A phenylalanine on one of the target's strands lay at the heart of this binding site, offering an aromatic surface in a neighborhood that also held several charged side chains. The target was a PRC-barrel domain-containing protein from a Peregrinibacteria bacterium, and the binder was a helical miniprotein of 65 residues. All structures and binding effects here were model predictions, and experiments might show otherwise.

Target sequence: MQTRFSTCRGMEVVEETNGKLVGLISNMLIDPDSGKILGFYIFVNSGFFFGGEKFVSSIDVLNIGTRFIIRDVDVICDPNDIIRLQPILKDSRSVLKQRIVSESGRYLGKCADVQFDTKSFIVQWLFPKKLYKWMVSIPVSAILEIKPKMILVKNIDSAKSLAEEEGQSIFCSRTKVPDVSI

Starting binder: DPTLDFYRLYLRLLDALDELEDEDTEAKRARIRRLRRRARRMAREGGDDMRARYDAFERALRRRR

Backbone model:
Amino acid sequence: MQTRFSTCRGMEVVEETNGKLVGLISNMLIDPDSGKILGFYIFVNSGFFFGGEKFVSSIDVLNIGTRFIIRDVDVICDPNDIIRLQPILKDSRSVLKQRIVSESGRYLGKCADVQFDTKSFIVQWLFPKKLYKWMVSIPVSAILEIKPKMILVKNIDSAKSLAEEEGQSIFCSRTKVPDVSI
Amino acid sequence: DPTLDFYRLYLRLLDALDELEDEDTEAKRARIRRLRRRARRMAREGGDDMRARYDAFERALRRRR
Repeated sequence: MQTRFSTCRGMEVVEETNGKLVGLISNMLIDPDSGKILGFYIFVNSGFFFGGEKFVSSIDVLNIGTRFIIRDVDVICDPNDIIRLQPILKDSRSVLKQRIVSESGRYLGKCADVQFDTKSFIVQWLFPKKLYKWMVSIPVSAILEIKPKMILVKNIDSAKSLAEEEGQSIFCSRTKVPDVSI
Repeated sequence: DPTLDFYRLYLRLLDALDELEDEDTEAKRARIRRLRRRARRMAREGGDDMRARYDAFERALRRRR
């Protein structure tokens, strides 16, 4: 199952133990080396913290449907307290809002959205945007390097990229099976 | 829930600021001013707790620019 960051942003977070609404998704943390989403930033509803976003690791996200389901409130933490995340939190390389440039030097837009697999939490697609216009989608297999100031990608034929995007939509539609068995 | 409504408004404000960076227009500036006024109003009505959240978010916005 795949979903997009734009679908997740602002989504309610519910903890499974008591069924309590605990906050909203605000952002995500993407490892620039692996393309894995390490976790999600949350604006928490409770009064035990003021200011700042909190964090939940992707391994503690039980389901993403109309809402995020997490194991319980105890998996919510301050991202600055997680020692294993510090190298990535300090990494200047970014994916969301980053400039995308082809190997020939052509500017393709900013990465305004990503699509990822909800089981593996690995980013699959980048969605570039120039001003208010969506550009051709880019599969992560086309990424050559993620740099501090840009995402460098292979030269992609526009016709091929459009076909890949249409195929992606078809694949999403193909996961729905009609309920009629005759 | 007033706290989640405030957070949703703040996310809309962040998105509007990103759109302003792409193309600066008076219509977008006016929208941002309206969103900020609404956020301030919600913070006043939510008491000291919501005011602290509002102040923290305003500080974060200033660091962005």

That phenylalanine was the target's Phe43. Against it lay the binder's Tyr7, Tyr10 and Leu11 from helix 1, and Phe57 from helix 3. Further along helix 1, the binder's Asp15 and Asp18 paired with the target's Arg9 and Lys97. Each mutant was made from the running best and compared with it.

Leu4 to Thr, early in helix 1, was computed to be favorable and became the running best. Leucine had touched the target's Leu21, Gly23, Leu24 and Asn45, whereas threonine kept only Leu24. However, the binder's Tyr7 now reached the target's Asn45, and its Arg8 hydrogen-bonded to the backbone of the target's Gly10. A smaller side chain may have let the helix settle differently.

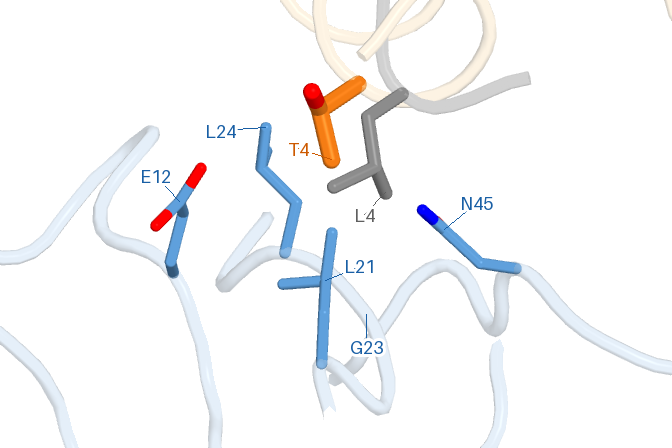
Leu4 to Thr near the target's Leu21, Leu24 and Asn45, with the old side chain gray, the new one orange and target residues blue. Here and below, any dashes link polar atoms that lie close in one sampled model; only those that persist from model to model count as bonds in the text.

Glu23 to Leu, in the loop after helix 1, left computed binding about level and was not kept. Glutamate had only grazed the target's Leu131, and leucine packed against it. This added hydrophobic contact brought no evident benefit.

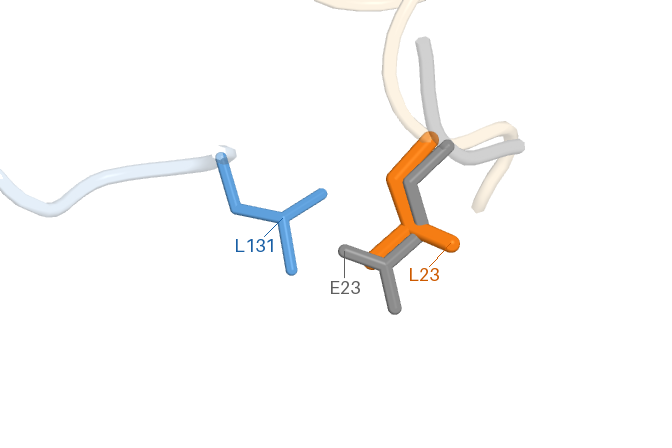
Glu23 to Leu beside the target's Leu131.

Asp1 to Leu ranked worse and was dropped. At the binder's N-terminus, aspartate had rested on the target's Leu21 and hydrogen-bonded to Asn45. Leucine scarcely reached either, and the binder's Tyr7 also lost Asn45. A polar group seemed the better match beside that amide.

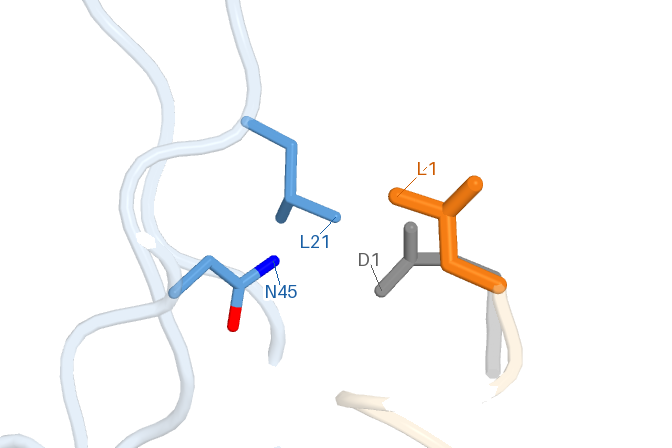
Asp1 to Leu with the target's Leu21 and Asn45.

Tyr10 to Arg, in helix 1, scored far below the running best. Tyrosine had lain against the target's Phe43, but with arginine the binder could not be placed reliably, so no new contacts could be read. A charge may have been poorly tolerated on this nonpolar patch.

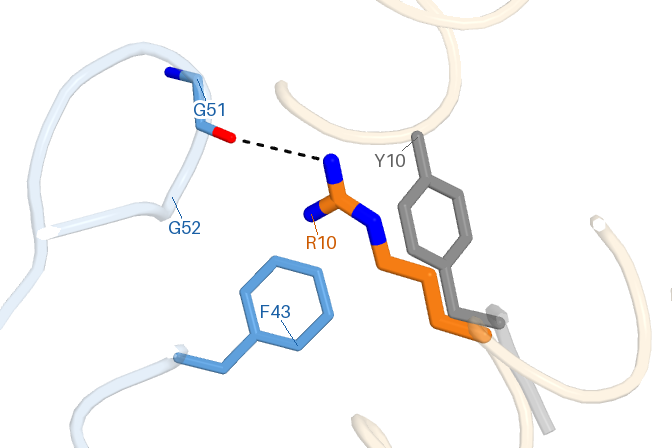
Tyr10 to Arg near the target's Phe43, Gly51 and Gly52.

With Asp22 to Phe and Glu23 to Asp together, computed binding went up, and both edits were carried forward. At the end of helix 1, Asp22 had formed a salt bridge with the target's Lys110. Phenylalanine instead spread across Lys110, Cys111, Ala112 and Lys129, plausibly using the lysines' hydrocarbon stems as a nonpolar surface. Asp23 made fuller contact with the target's Leu131 than glutamate had. Elsewhere, salt bridges formed from the binder's Arg8 to the target's Glu12 and from its Asp18 to the target's Arg9. Neither edit was tested alone, so the credit belonged to the pair.

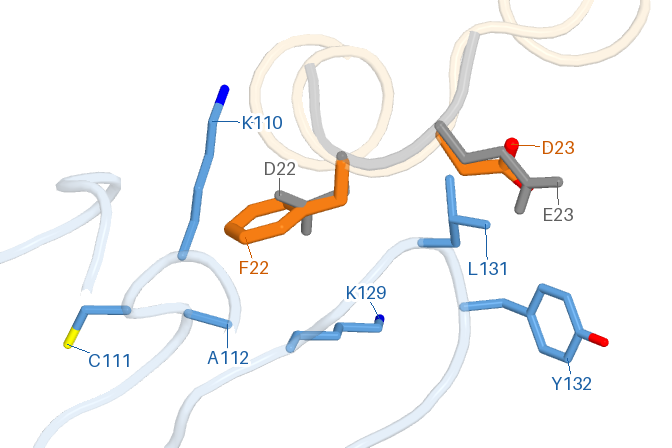
Asp22 to Phe and Glu23 to Asp, with the old binder laid onto the new pose, near the target's Lys110, Cys111, Ala112, Lys129 and Leu131.

Tyr7 to Phe, in helix 1, was computed to be strongly unfavorable. The ring still touched the target's Phe43, Val44 and Asn45 and added Leu24, but without a hydroxyl it could not hydrogen-bond to the Val44 backbone. Further along, the binder's Asp18 stopped packing against the target's Lys97, and Phe22 lost the target's Cys111. The hydroxyl may have helped position the whole helix, and tyrosine stayed.

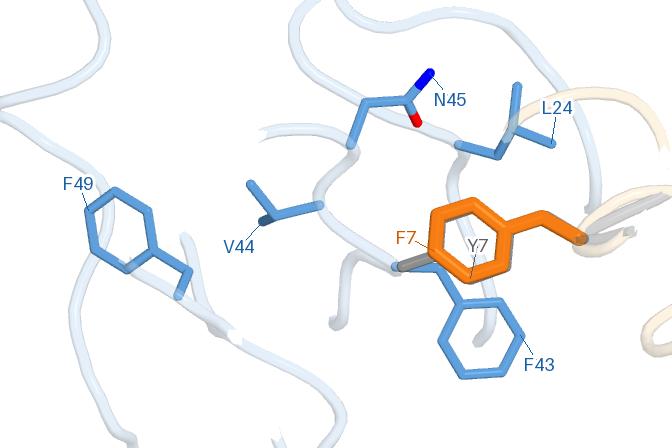
Tyr7 to Phe among the target's Leu24, Phe43, Val44 and Asn45.

Tyr7 to Leu, combined with Arg53 to Glu in helix 3, ranked far worse and was discarded. Leucine kept the target's Phe43 and Asn45 but lost Val44. The binder's Arg53 had hydrogen-bonded to the target's backbone at Val44 and Gly47 and leaned on Phe49, whereas glutamate only touched Phe50. A carboxylate cannot donate hydrogen bonds to backbone carbonyls as arginine can, though either edit could have caused the drop.

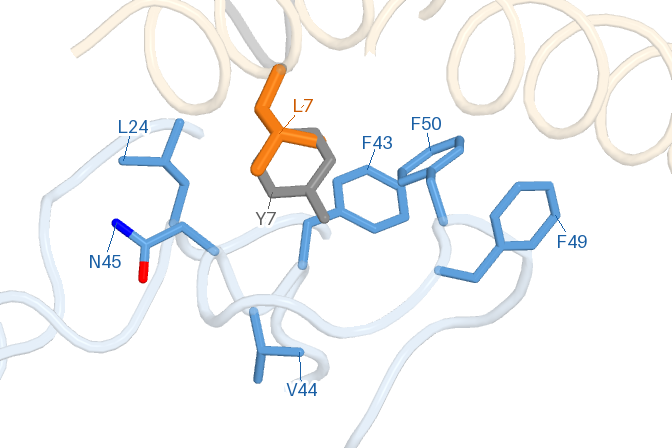
Tyr7 to Leu near the target's Phe43, Val44, Asn45 and Phe49.

Tyr10 to Leu scored above the running best and replaced it. Like tyrosine, leucine packed against the target's Phe43. On helix 3, the binder's Ala60 and Arg63 gained the target's Glu53, the latter through a salt bridge, while Leu11 reached the target's Gly10. Given the earlier arginine result, this position appeared to suit an uncharged side chain, and a compact one perhaps let helix 3 approach. The gain came although the binder's Asp1 and Tyr7 lost their hydrogen bonds to the target's Asn45 and Val44, so the Val44 bond alone might not explain the value of Tyr7.

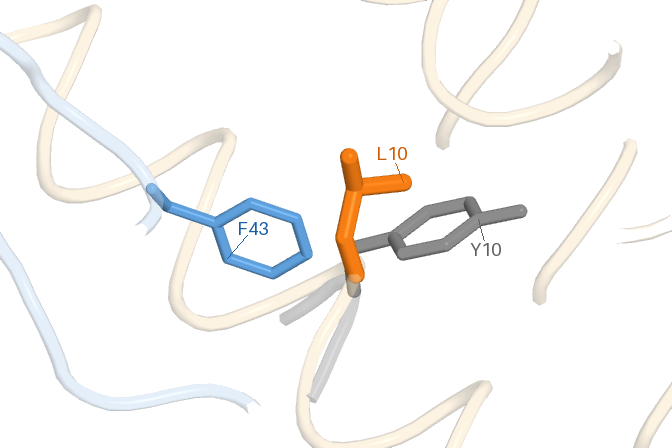
Tyr10 to Leu against the target's Phe43.

Computed binding went down sharply with Asp18 to Glu plus Asp23 to Phe, and neither was kept. In helix 1, Asp18 had formed salt bridges to both the target's Arg9 and Lys97. The longer glutamate still touched Lys97 but paired only with Arg9. Phe23 added the target's Tyr132 to the existing Leu131 contact, while the binder's Glu21 stopped packing against Lys97. Poorer geometry around that lysine was one possible cause, but the edits could not be separated.

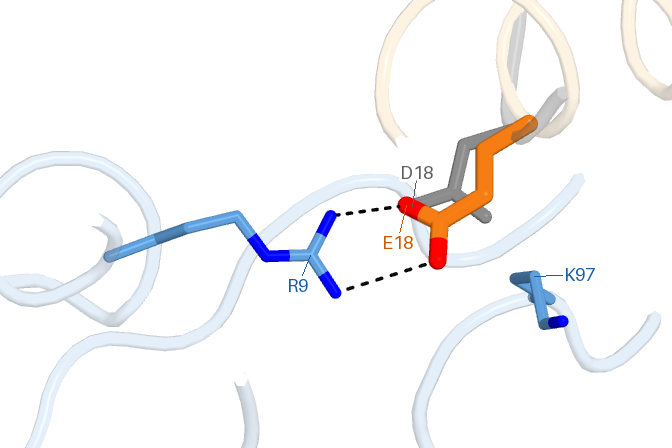
Asp18 to Glu with the target's Arg9 and Lys97.

Arg53 to Phe was computed to be unfavorable and was set aside. The ring found the target's Phe43 and Gly52, giving up arginine's contact with Phe49 and its hydrogen bonds to the Val44 and Gly47 backbone. The binder's Asp49 also lost its bond to the target's Phe49 backbone. Although Tyr7 regained its Val44 bond, aromatic packing apparently could not replace arginine's hold on this loop.

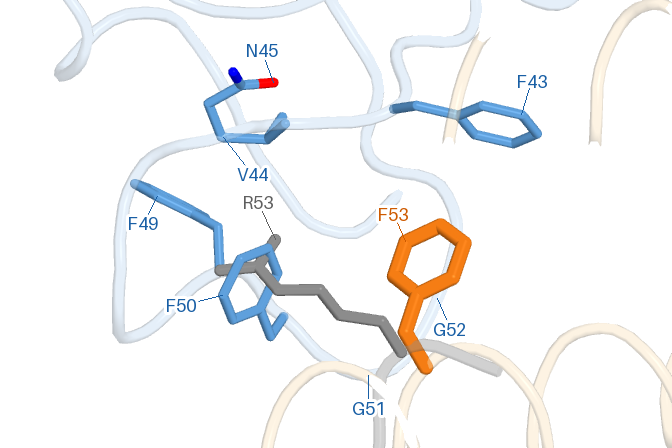
Arg53 to Phe near the target's Phe43, Val44, Phe49 and Gly52.

Glu19 to Asp, in helix 1, ranked about the same, leaving the running best unchanged. Glutamate had formed a salt bridge with the target's Lys129, which the shorter aspartate hardly reached. That bridge therefore seemed to contribute little.

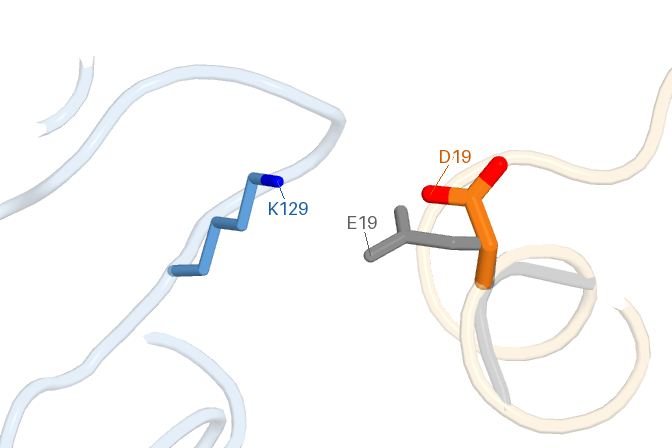
Glu19 to Asp beside the target's Lys129.

Thr3 to His with Thr4 to Ser scored far below the running best. Both threonines had engaged the target's Asn45, Thr3 by packing and Thr4, by this stage, through a hydrogen bond. Histidine only brushed it, and serine made no lasting contact despite keeping a hydroxyl. The binder's Asp49 and Ala52 also lost the target's Phe49. Threonine's branched shape may have suited this spot, though neither edit could be blamed individually, and both were dropped.

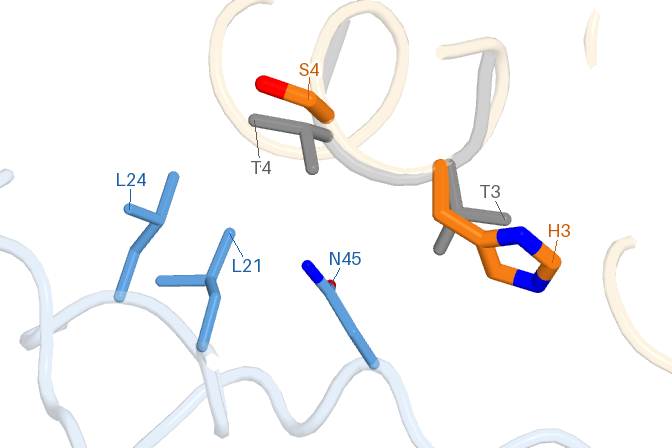
Thr3 to His and Thr4 to Ser near the target's Leu21, Leu24 and Asn45.

Tyr7 to Leu, paired with Arg53 to Leu, was computed to be highly unfavorable and went no further. Leu7 kept the target's Phe43 and Asn45 and added Leu24. Leu53 touched only the target's Gly51, losing arginine's backbone bonds and Phe49. The binder's Leu10 also came off Phe43, and its Leu11 lost the target's Arg9 and Gly10. Together, the two leucines seemed to loosen the center of the interface.

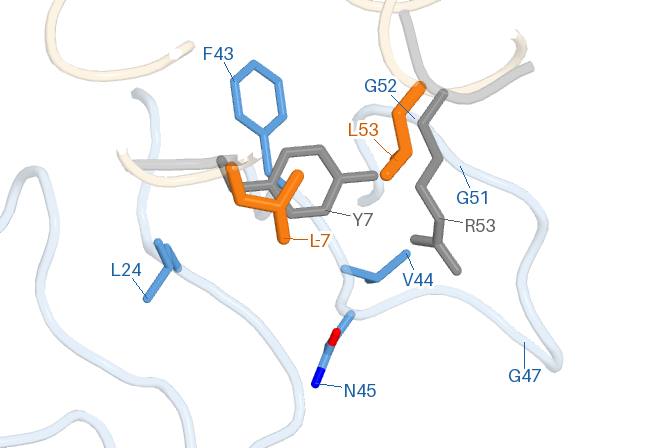
Tyr7 to Leu and Arg53 to Leu around the target's Phe43, Val44, Gly47 and Gly51.

Asp18 to Asn ranked far worse, and aspartate stayed. Asparagine is nearly the same shape but neutral, so it could not sustain the salt bridges to the target's Arg9 and Lys97. The prediction gave no dependable placement for this mutant, which suggested that the negative charge helped anchor the binder.

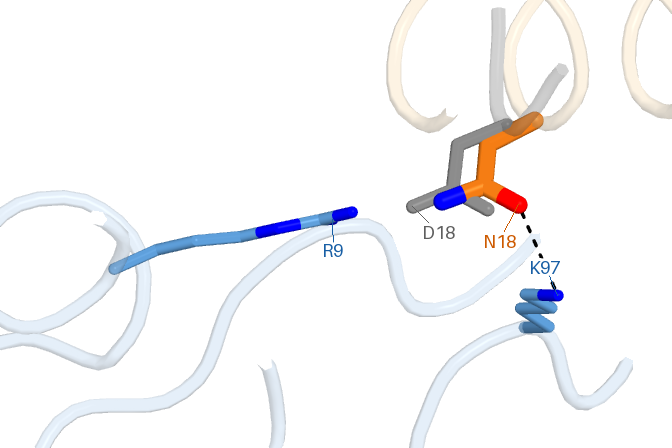
Asp18 to Asn with the target's Arg9 and Lys97.

With Glu19 to Lys, computed binding went down, and the edit was not kept. The salt bridge to the target's Lys129 vanished, lysine found no stable partner, and the binder's Asp15 lost its bridge to the target's Arg9. Since aspartate at position 19 had been tolerated without a bridge, the likelier problem was a positive charge facing a basic surface.

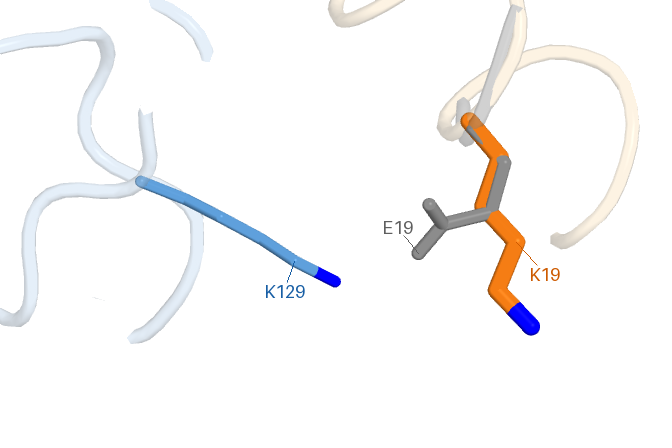
Glu19 to Lys beside the target's Lys129.

The best design overall was the running best reached with Tyr10 to Leu, which also carried Leu4 to Thr, Asp22 to Phe and Glu23 to Asp. It ranked far better than the start, and its interface was predicted with confidence.

Final binder: DPTTDFYRLLLRLLDALDELEFDDTEAKRARIRRLRRRARRMAREGGDDMRARYDAFERALRRRR

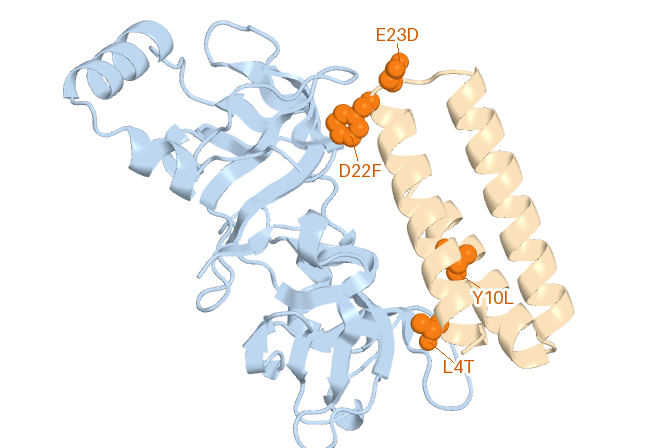
The final complex, with the target pale blue, the binder pale orange and the side chains that differ from the start as orange spheres.

For this target, the predictions favored nonpolar cover for Phe43, supplied by the binder's Leu10, Leu11, Leu14 and Phe57 together with a tyrosine at position 7. Around that core, they favored threonines at positions 3 and 4 beside the target's Asn45, and arginine at position 53 to hydrogen-bond with the target's backbone at Val44 and Gly47. The target's basic patch was best met with acids, notably an aspartate at position 18 bridging Arg9 and Lys97. Phe22, together with Asp23, suited the surface from the target's Lys110 to Leu131, while binder arginines at positions 8, 63 and 64 paired with the target's Glu12 and Glu53.

The predictions disfavored positive charge at binder positions 10 and 19, neutralizing Asp18, removing the Tyr7 hydroxyl, and trading Asp1 or Arg53 for a hydrophobic residue. Extra nonpolar contact was not enough in itself to raise computed binding, especially when it came at the cost of a well-placed polar group.